# Minibinder variants against an LTXXQ motif family protein

The target was an LTXXQ motif family protein from Cytophagales.

Target sequence: MKNIKYLLTFLLAVLSFSVFSQREQKQFDREKYESARVAFITNRLDLKTNQAEKFWPIFNKYNEEKEKMIRNMSAINKESEGDVTEAKAKELIARRFDIQEEILDLEKKFMNDVTSVLSHTQALKLGGVNRDFVRQIYRMNQRGGQRGNN

Starting binder: SGSLSEEEKLEALVKAVERFELLIDMAREQGNEALADEIRKEFEEALLEAFEASDNAYDPGLFLRKLRALTRVLEKFARKVAQ

Predicted complex (target, then binder):
Amino acid sequence: MKNIKYLLTFLLAVLSFSVFSQREQKQFDREKYESARVAFITNRLDLKTNQAEKFWPIFNKYNEEKEKMIRNMSAINKESEGDVTEAKAKELIARRFDIQEEILDLEKKFMNDVTSVLSHTQALKLGGVNRDFVRQIYRMNQRGGQRGNN
Amino acid sequence: SGSLSEEEKLEALVKAVERFELLIDMAREQGNEALADEIRKEFEEALLEAFEASDNAYDPGLFLRKLRALTRVLEKFARKVAQ
Repeated sequence: MKNIKYLLTFLLAVLSFSVFSQREQKQFDREKYESARVAFITNRLDLKTNQAEKFWPIFNKYNEEKEKMIRNMSAINKESEGDVTEAKAKELIARRFDIQEEILDLEKKFMNDVTSVLSHTQALKLGGVNRDFVRQIYRMNQRGGQRGNN
Repeated sequence: SGSLSEEEKLEALVKAVERFELLIDMAREQGNEALADEIRKEFEEALLEAFEASDNAYDPGLFLRKLRALTRVLEKFARKVAQ
């Protein structure tokens, strides 16, 4: 419950931003978004202070490495567009499997690293945490959670 | 040209929410609460699917496909509101 005021402050800022968007193009405030996301994840996983101090560096590094994998896979998809030689197609197929293996290894390493700090039950909640955050922001922005009753 | 940064993905989703909220407001101004509820339900599902897709390293093109699907939902409801 201690993080609810940060979520309410963020949501009030988003609501105020929506009301004023008629006058100008809305600018996304990444810092406020990330602060609210940090507060939500901390509360959702029930992270203790000592867990949070160790968790966030691990999680941030994982997200950085995952972004590299997304870019690498995207590059393969772009190289696969249009006509490619048989030899190039064979290479691209092999590279795709190599990147998929790297992604799986990254996921395994992350889970091993994070469970050295969190319980396994806390770590399981990570699988849906971003979806839960966006759902909560969306429903609070849409009349204080009325969506959740319907 | 096919690769969106995390910030670009979030900006696209925020802009979709803005357009969606406008459609809901328009339906409510017409007194059509049933349409407003339909818009809200379908958009929430499409938004969450697109947001989850933004983080899928196994299929990095999935986000763009889900964003296009979200846009089609907006276009469908823009037509319904215009009636």

Every structure and outcome here reflects a computational prediction of the interface, and none was measured at the bench.

## 1. E6R/K9Y/L10M

The first variant changed three residues in helix 1 of the starting binder, which had no reliable placement on the target and so no assignable contacts. It scored below this parent and was dropped. Its own placement was also uncertain, leaving the decline unexplained.

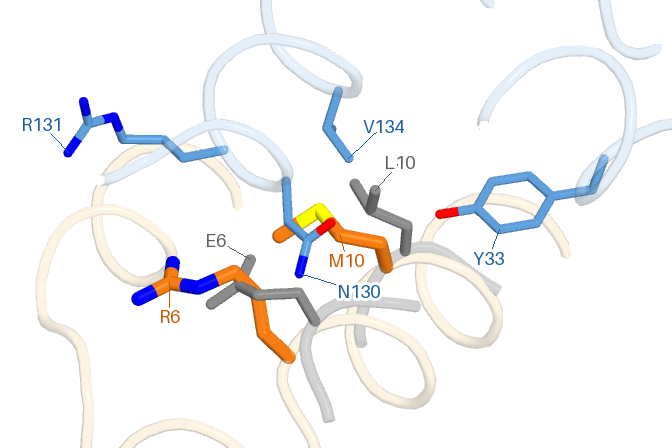
L10M and E6R near target Y33, N130, R131 and V134, with the parent overlaid on the variant's pose, old side chains in gray, new ones in orange and target residues in blue. The close-ups each come from a single predicted structure, whose polar contacts are dashed; the discussion ignores those that don't recur across predictions.

## 2. E49Q

This substitution neutralized a glutamate in binder helix 2 whose partners, if any, were unknown. It was predicted to impair binding, and no trustworthy complex emerged to suggest why. E49 stayed.

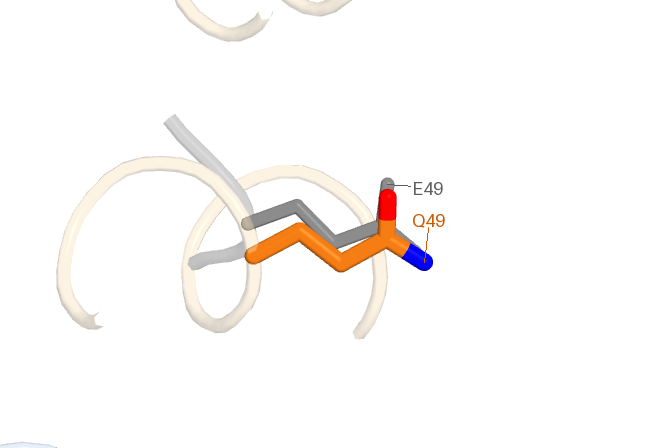
E49Q, with no target residue near enough to be drawn.

## 3. E21L/I24N/S54N

Binder helix 1 traded an acid for leucine and an isoleucine for asparagine, while helix 2 gained an asparagine at position 54. None of the old residues had defined contacts. The variant scored below the parent and still could not be placed reliably.

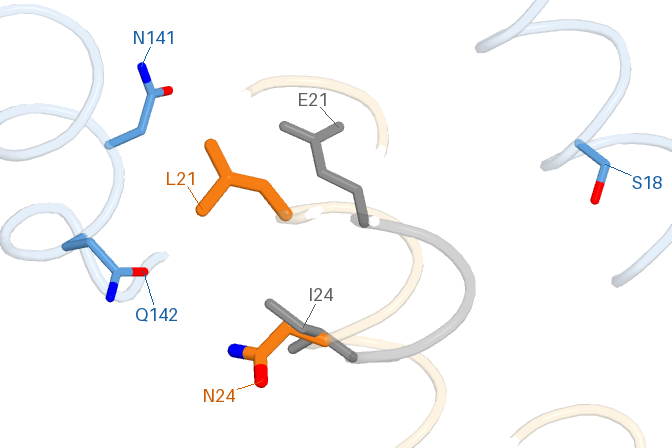
E21L and I24N with target S18, N141 and Q142.

## 4. F20L/E44G/S54R

Still on the unplaced starting binder, this variant removed an aromatic ring from helix 1 and put glycine and arginine into helix 2. Together the substitutions were predicted to impair binding. The pose remained unresolved. Glycine may have destabilized the helix, but its effect was not isolated.

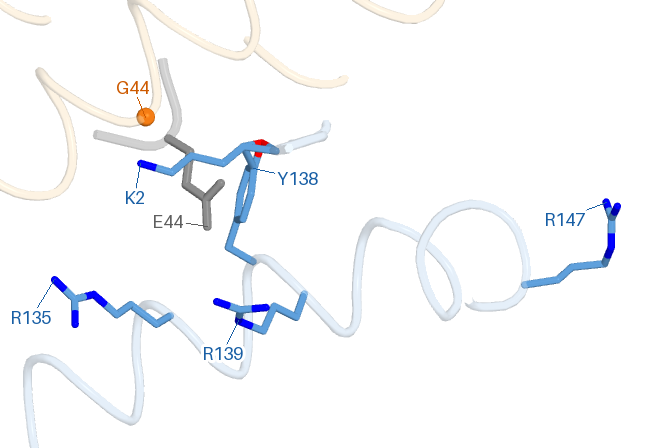
E44G with target K2, R135, Y138, R139 and R147.

## 5. A57L

A binder loop alanine with no assignable partner became leucine. The result scored below the parent. Without a dependable pose, there was no telling whether the added bulk crowded the target.

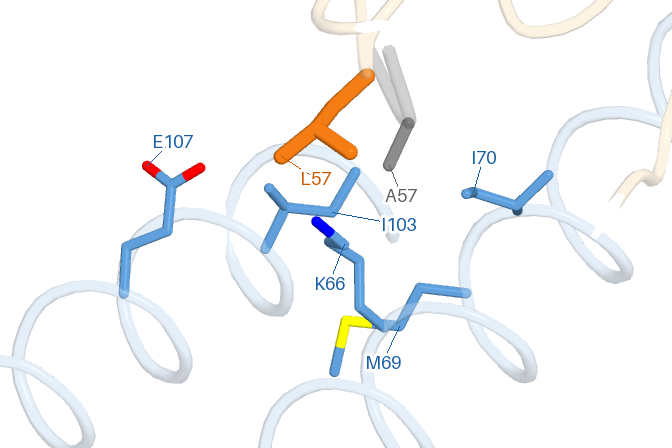
A57L with target K66, M69, I70, I103 and E107.

## 6. E52W

Tryptophan replaced E52 in binder helix 2, another residue whose contacts were undefined. The substitution was predicted to impair binding. A large aromatic surface here did not settle the binder on the target, and the glutamate was retained.

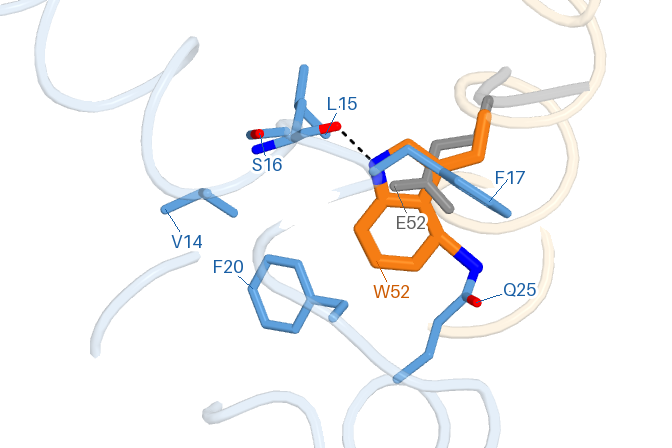
E52W near target V14, L15, S16, F17, F20 and Q25, with the parent overlaid on the variant's pose.

## 7. E44D

Binder E44, with no known partner at this stage, was shortened by one methylene while keeping its charge. This variant scored below the parent, again with an uncertain pose. Aspartate, like the glycine tried earlier, has less reach and a lower helix propensity than glutamate, and either could have mattered.

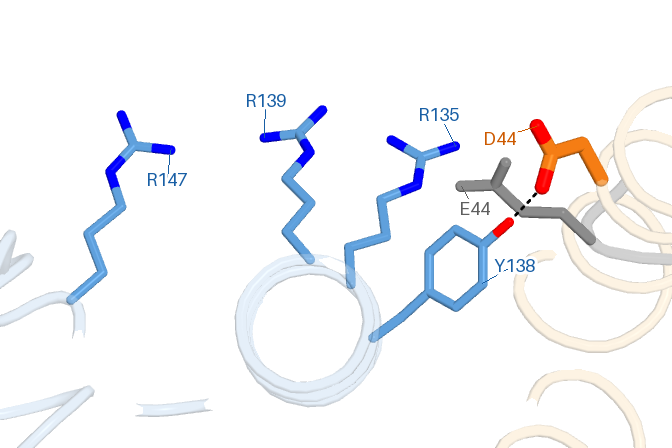
E44D with target R135, Y138, R139 and R147.

## 8. R28P

Proline replaced R28, which had no assignable contacts, in the loop following binder helix 1. The variant scored above the starting design and became the parent.

The binder could now be placed on the target, although P28 itself made no consistent contact with it. The benefit was probably indirect: proline restricts the backbone and may have helped set the turn between the first two helices.

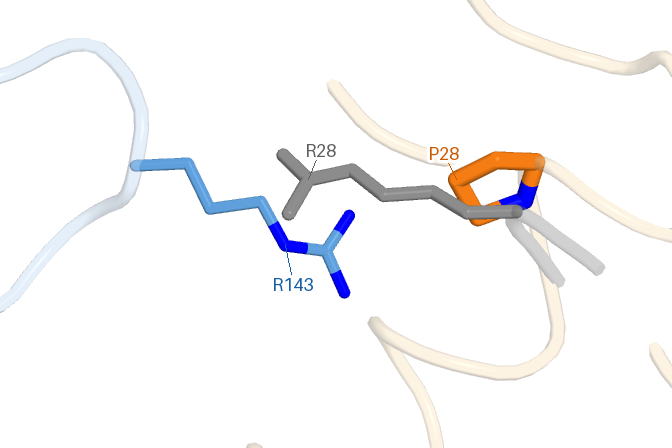
R28P with target R143.

## 9. S3Y/L22E/L48E

In the parent, S3 in the N-terminal loop grazed target S74, and L22 in helix 1 had no regular target partner. L48 in helix 2 lay against target R131, V134 and R135. The three substitutions were predicted to improve binding greatly, and all were carried forward.

Binder Y3 rested on target I70, R71 and S74, binder E48 formed a salt bridge with target R135, and binder E22 stayed out of the interface. The pose shifted as well. Binder L10 moved from target Y33 to F133, binder E11 paired with target R30, and binder L13 met target V134. Meanwhile, binder E44 lost its salt bridge to target R139, and binder L47 left target Y138.

A ring large enough to cover the target helix and an acid facing arginine both made chemical sense, but no single substitution could be credited.

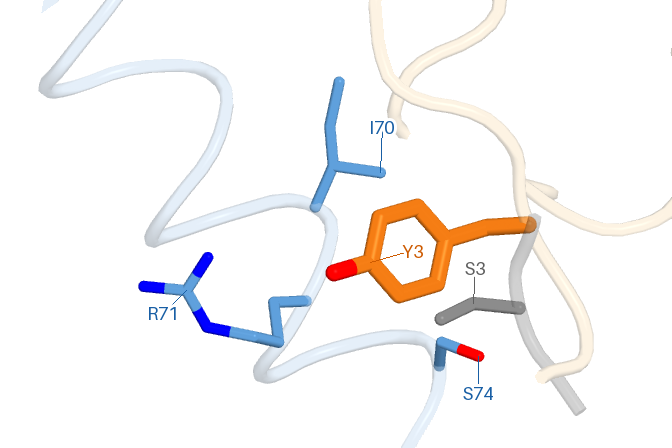
S3Y with target I70, R71 and S74.

## 10. F20D/R40Q/F43A

Binder F20 in helix 1 and F43 in helix 2 both pressed against target Y138, while binder R40 lightly touched target Y138 and Q142. Replacing all three gave a variant that scored far below the parent.

The complex was no longer reliably defined. Losing both phenylalanines probably dismantled the nonpolar seat for target Y138 and may have loosened the binder's own core, although R40Q could also have contributed.

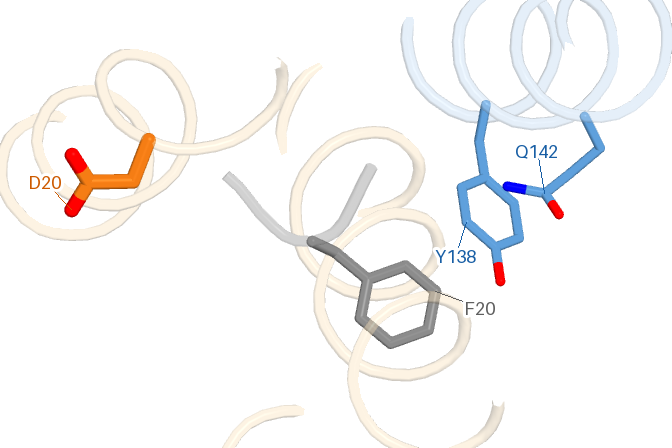
F20D near target Y138 and Q142, with the variant overlaid on the parent's pose.

## 11. P60S

Serine replaced binder P60, a loop residue that sat against target I70, M73 and S74. The change was predicted to impair binding.

In a shifted pose, the serine stayed against target S74 and hydrogen-bonded to its backbone and to target N77, but lost I70 and M73. Elsewhere, binder R40 gained a hydrogen bond to target Q142, and binder L47 returned to target Y138. These additions apparently did not repay the loss of proline's nonpolar packing or rigidity.

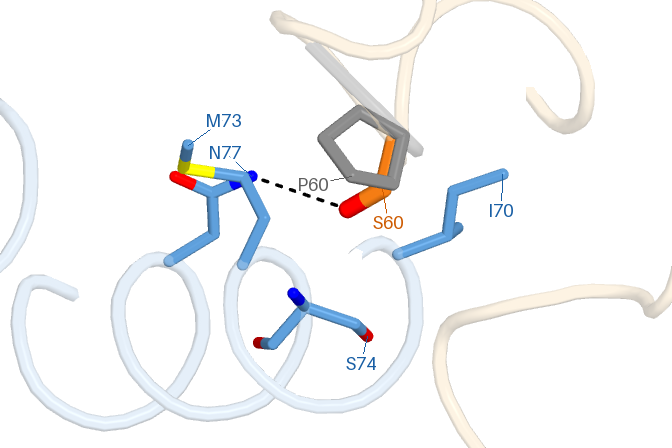
P60S near target I70, M73, S74 and N77, with the parent overlaid on the variant's pose.

## 12. P60T

The same proline, on target I70, M73 and S74, next became threonine. This variant also scored below the parent.

With its extra methyl group, threonine kept target M73 as well as S74, and it hydrogen-bonded to N77. Both hydroxyl residues had lost target I70, suggesting that the proline ring's fit, or its hold on the loop, was worth more than a new hydrogen bond.

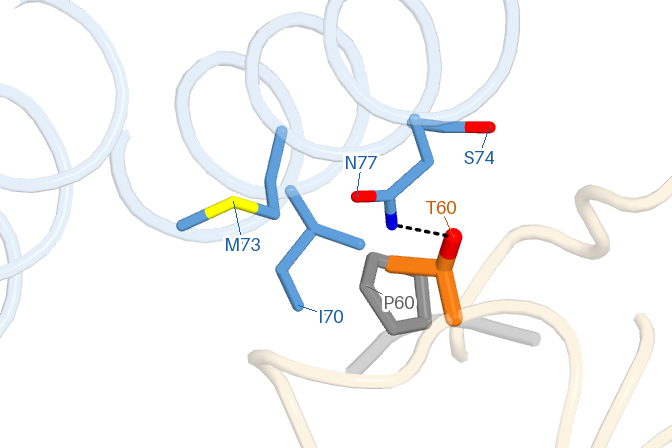
P60T with target I70, M73, S74 and N77.

## 13. E11R

This substitution reversed the charge of E11 in binder helix 1, which leaned on target F28 and formed a salt bridge with target R30. It was predicted to impair binding.

The arginine lost both interactions and only brushed target K26. A positive side chain was probably unwelcome beside the target's basic K26 and R30.

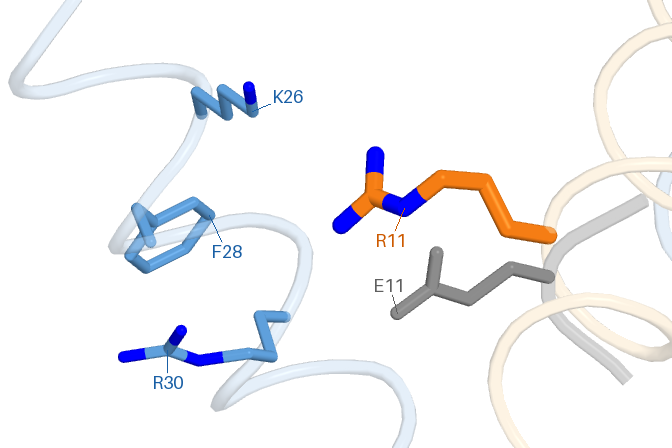
E11R with target K26, F28 and R30.

## 14. E21R

The same reversal was made farther along helix 1 at binder E21, which lay against target N141. Here the variant scored above the parent and replaced it.

The arginine still contacted target N141. Binder V14 and V17 gained packing against target I137, and binder L47 against target Y138, while binder A57 lost target I103. The local contact did not explain the gain, which may have come from closer seating of the helices on the target's hydrophobic patch.

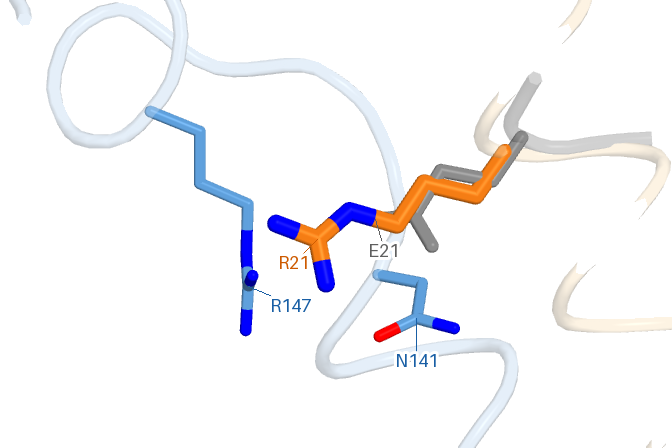
E21R with target N141 and R147.

## 15. E11M/L13N/V14W

Three helix 1 residues changed together. Binder E11 had engaged target F28 and R30, binder L13 had covered target V134, and binder V14 had nestled among target F28, Y33 and I137. The combination was predicted to impair binding severely.

No dependable pose remained. Removing a salt bridge, putting an amide against a nonpolar surface and forcing tryptophan into a valine's space were all plausible causes, which this variant could not separate.

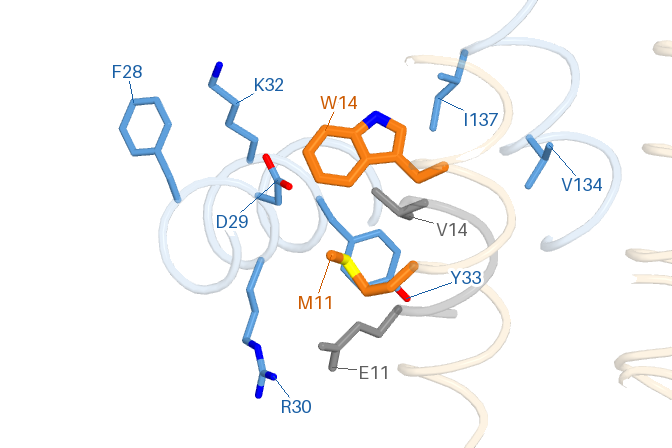
V14W and E11M with target F28, D29, R30, K32, Y33, V134 and I137.

## 16. A36W/D55W/A57W

In binder helix 2, A36 had no persistent target contact and D55 formed a salt bridge with target R131. In the following loop, binder A57 touched target I70. With tryptophan at all three positions, the variant scored below the parent.

Binder W36 found no steady partner, and W55 only skimmed target K66, N130 and R131. Binder W57 spread across target Y62, K66, M69, I103, L106 and E107, while binder E6 and E7 gained salt bridges to target K66 and R30, respectively. The lost pairing with target R131, or the strain of accommodating bulky rings, may have outweighed these gains.

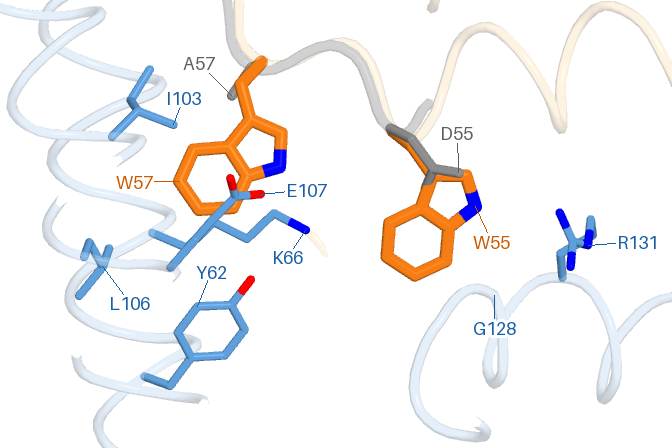
A57W and D55W with target Y62, K66, I103, L106, E107, G128 and R131.

## 17. E6S/V17I/F51V

In helix 1, binder E6 made glancing contact with target E67, I70 and N130, and binder V17 sat on target I137 and Y138. In helix 2, binder F51 covered target R131, V134 and R135. These substitutions were predicted to improve binding, and the variant became the parent.

Binder S6 hydrogen-bonded to target E67 through both backbone and side chain. Binder I17 met target Y138 and N141, and binder V51 retained target R131 and V134. As the pose shifted, binder E52 gained salt bridges to target R131 and R135, binder R40 hydrogen-bonded to target Q142, and binder K15 left target F28.

Serine may have relieved repulsion between two acids, and the smaller valine may have opened access to the target arginines, though neither was tested alone.

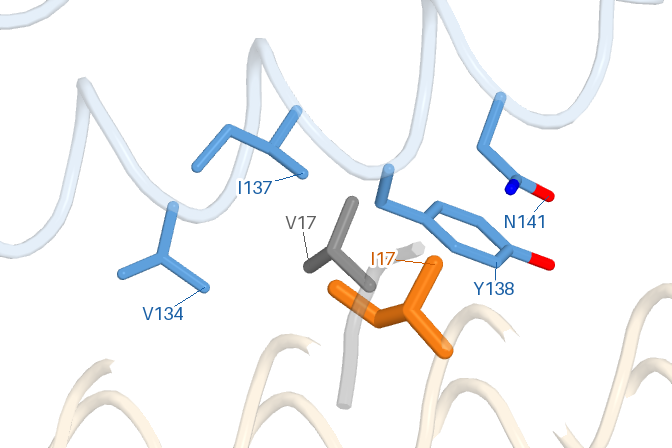
V17I with target V134, I137, Y138 and N141.

## 18. E75I

Isoleucine replaced E75 in binder helix 3, a residue with no consistent target contact. The variant scored about level with the parent, which was kept. The isoleucine found no steady partner either, as expected for a position outside the interface.

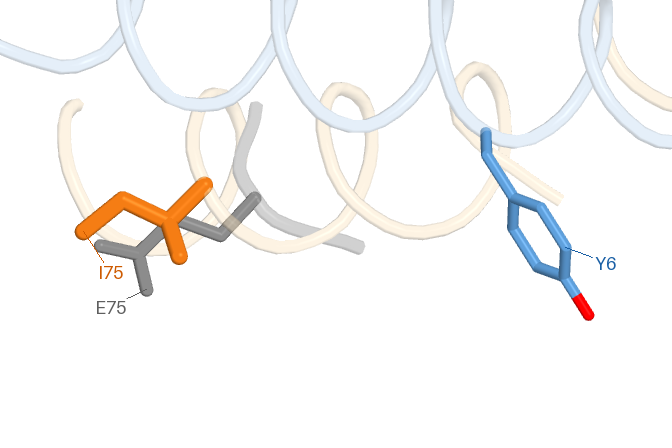
E75I with target Y6.

## 19. E75L

The same unengaged glutamate then became leucine. Predicted binding was essentially unchanged, and E75 stayed. The leucine just reached target V14, apparently too lightly to matter.

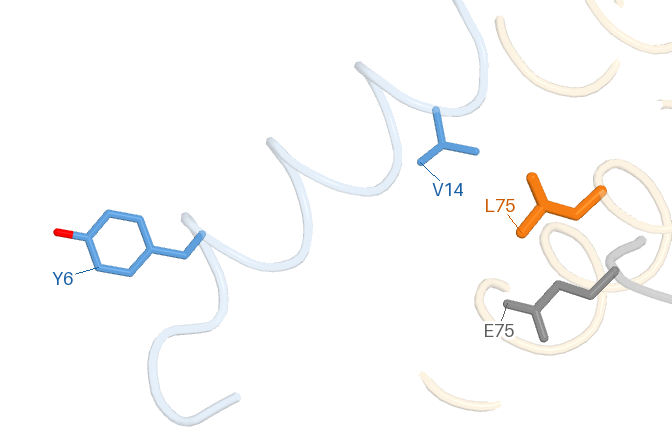
E75L with target Y6 and V14.

## The resulting design

The best design was variant 17, carrying S3Y/E6S/V17I/E21R/L22E/R28P/L48E/F51V. It scored far above the start, and its interface was predicted with confidence.

Final binder: SGYLSSEEKLEALVKAIERFRELIDMAPEQGNEALADEIRKEFEEALEEAVEASDNAYDPGLFLRKLRALTRVLEKFARKVAQ

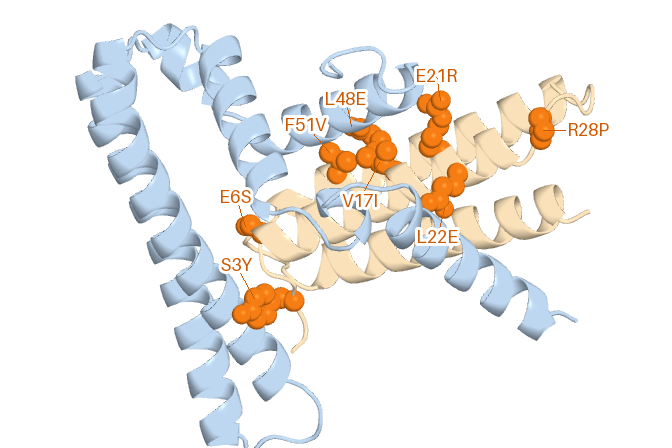
The whole final complex, with the target in pale blue, the binder in pale orange and side chains that differ from the start as orange spheres.

## What this target wants from a binder

The predictions favored a hydrophobic center. Binder L10, L13 and V14 covered the patch formed by target F28, Y33, F133, V134 and I137, while binder I17, F20, F43 and L47 surrounded target Y138. On a second target helix, binder Y3, A57 and P60 shared I70, and nearby binder Y58 lay against target Q100 and I103.

Around that center, the favored design set acids against arginines: binder E7 faced target R30, and binder E48, E52 and D55 faced the target R131 and R135 pair. Hydrogen bonds joined binder S6, R21, R40 and E44 to target E67, the N141 backbone, Q142 and Y138, respectively. Proline was preferred at binder position 28 despite making no steady contact, while position 75 was indifferent to the substitutions tried.

The predictions disfavored arginine at binder position 11 and small hydroxyl residues at 60. They also argued, mostly through combined substitutions, against stripping the aromatics at 20 and 43, making 13 polar, shortening 44, or adding bulk at 14, 55 and 57. Extra contacts alone were no guarantee of better predicted binding when they came at the cost of existing packing or a salt bridge.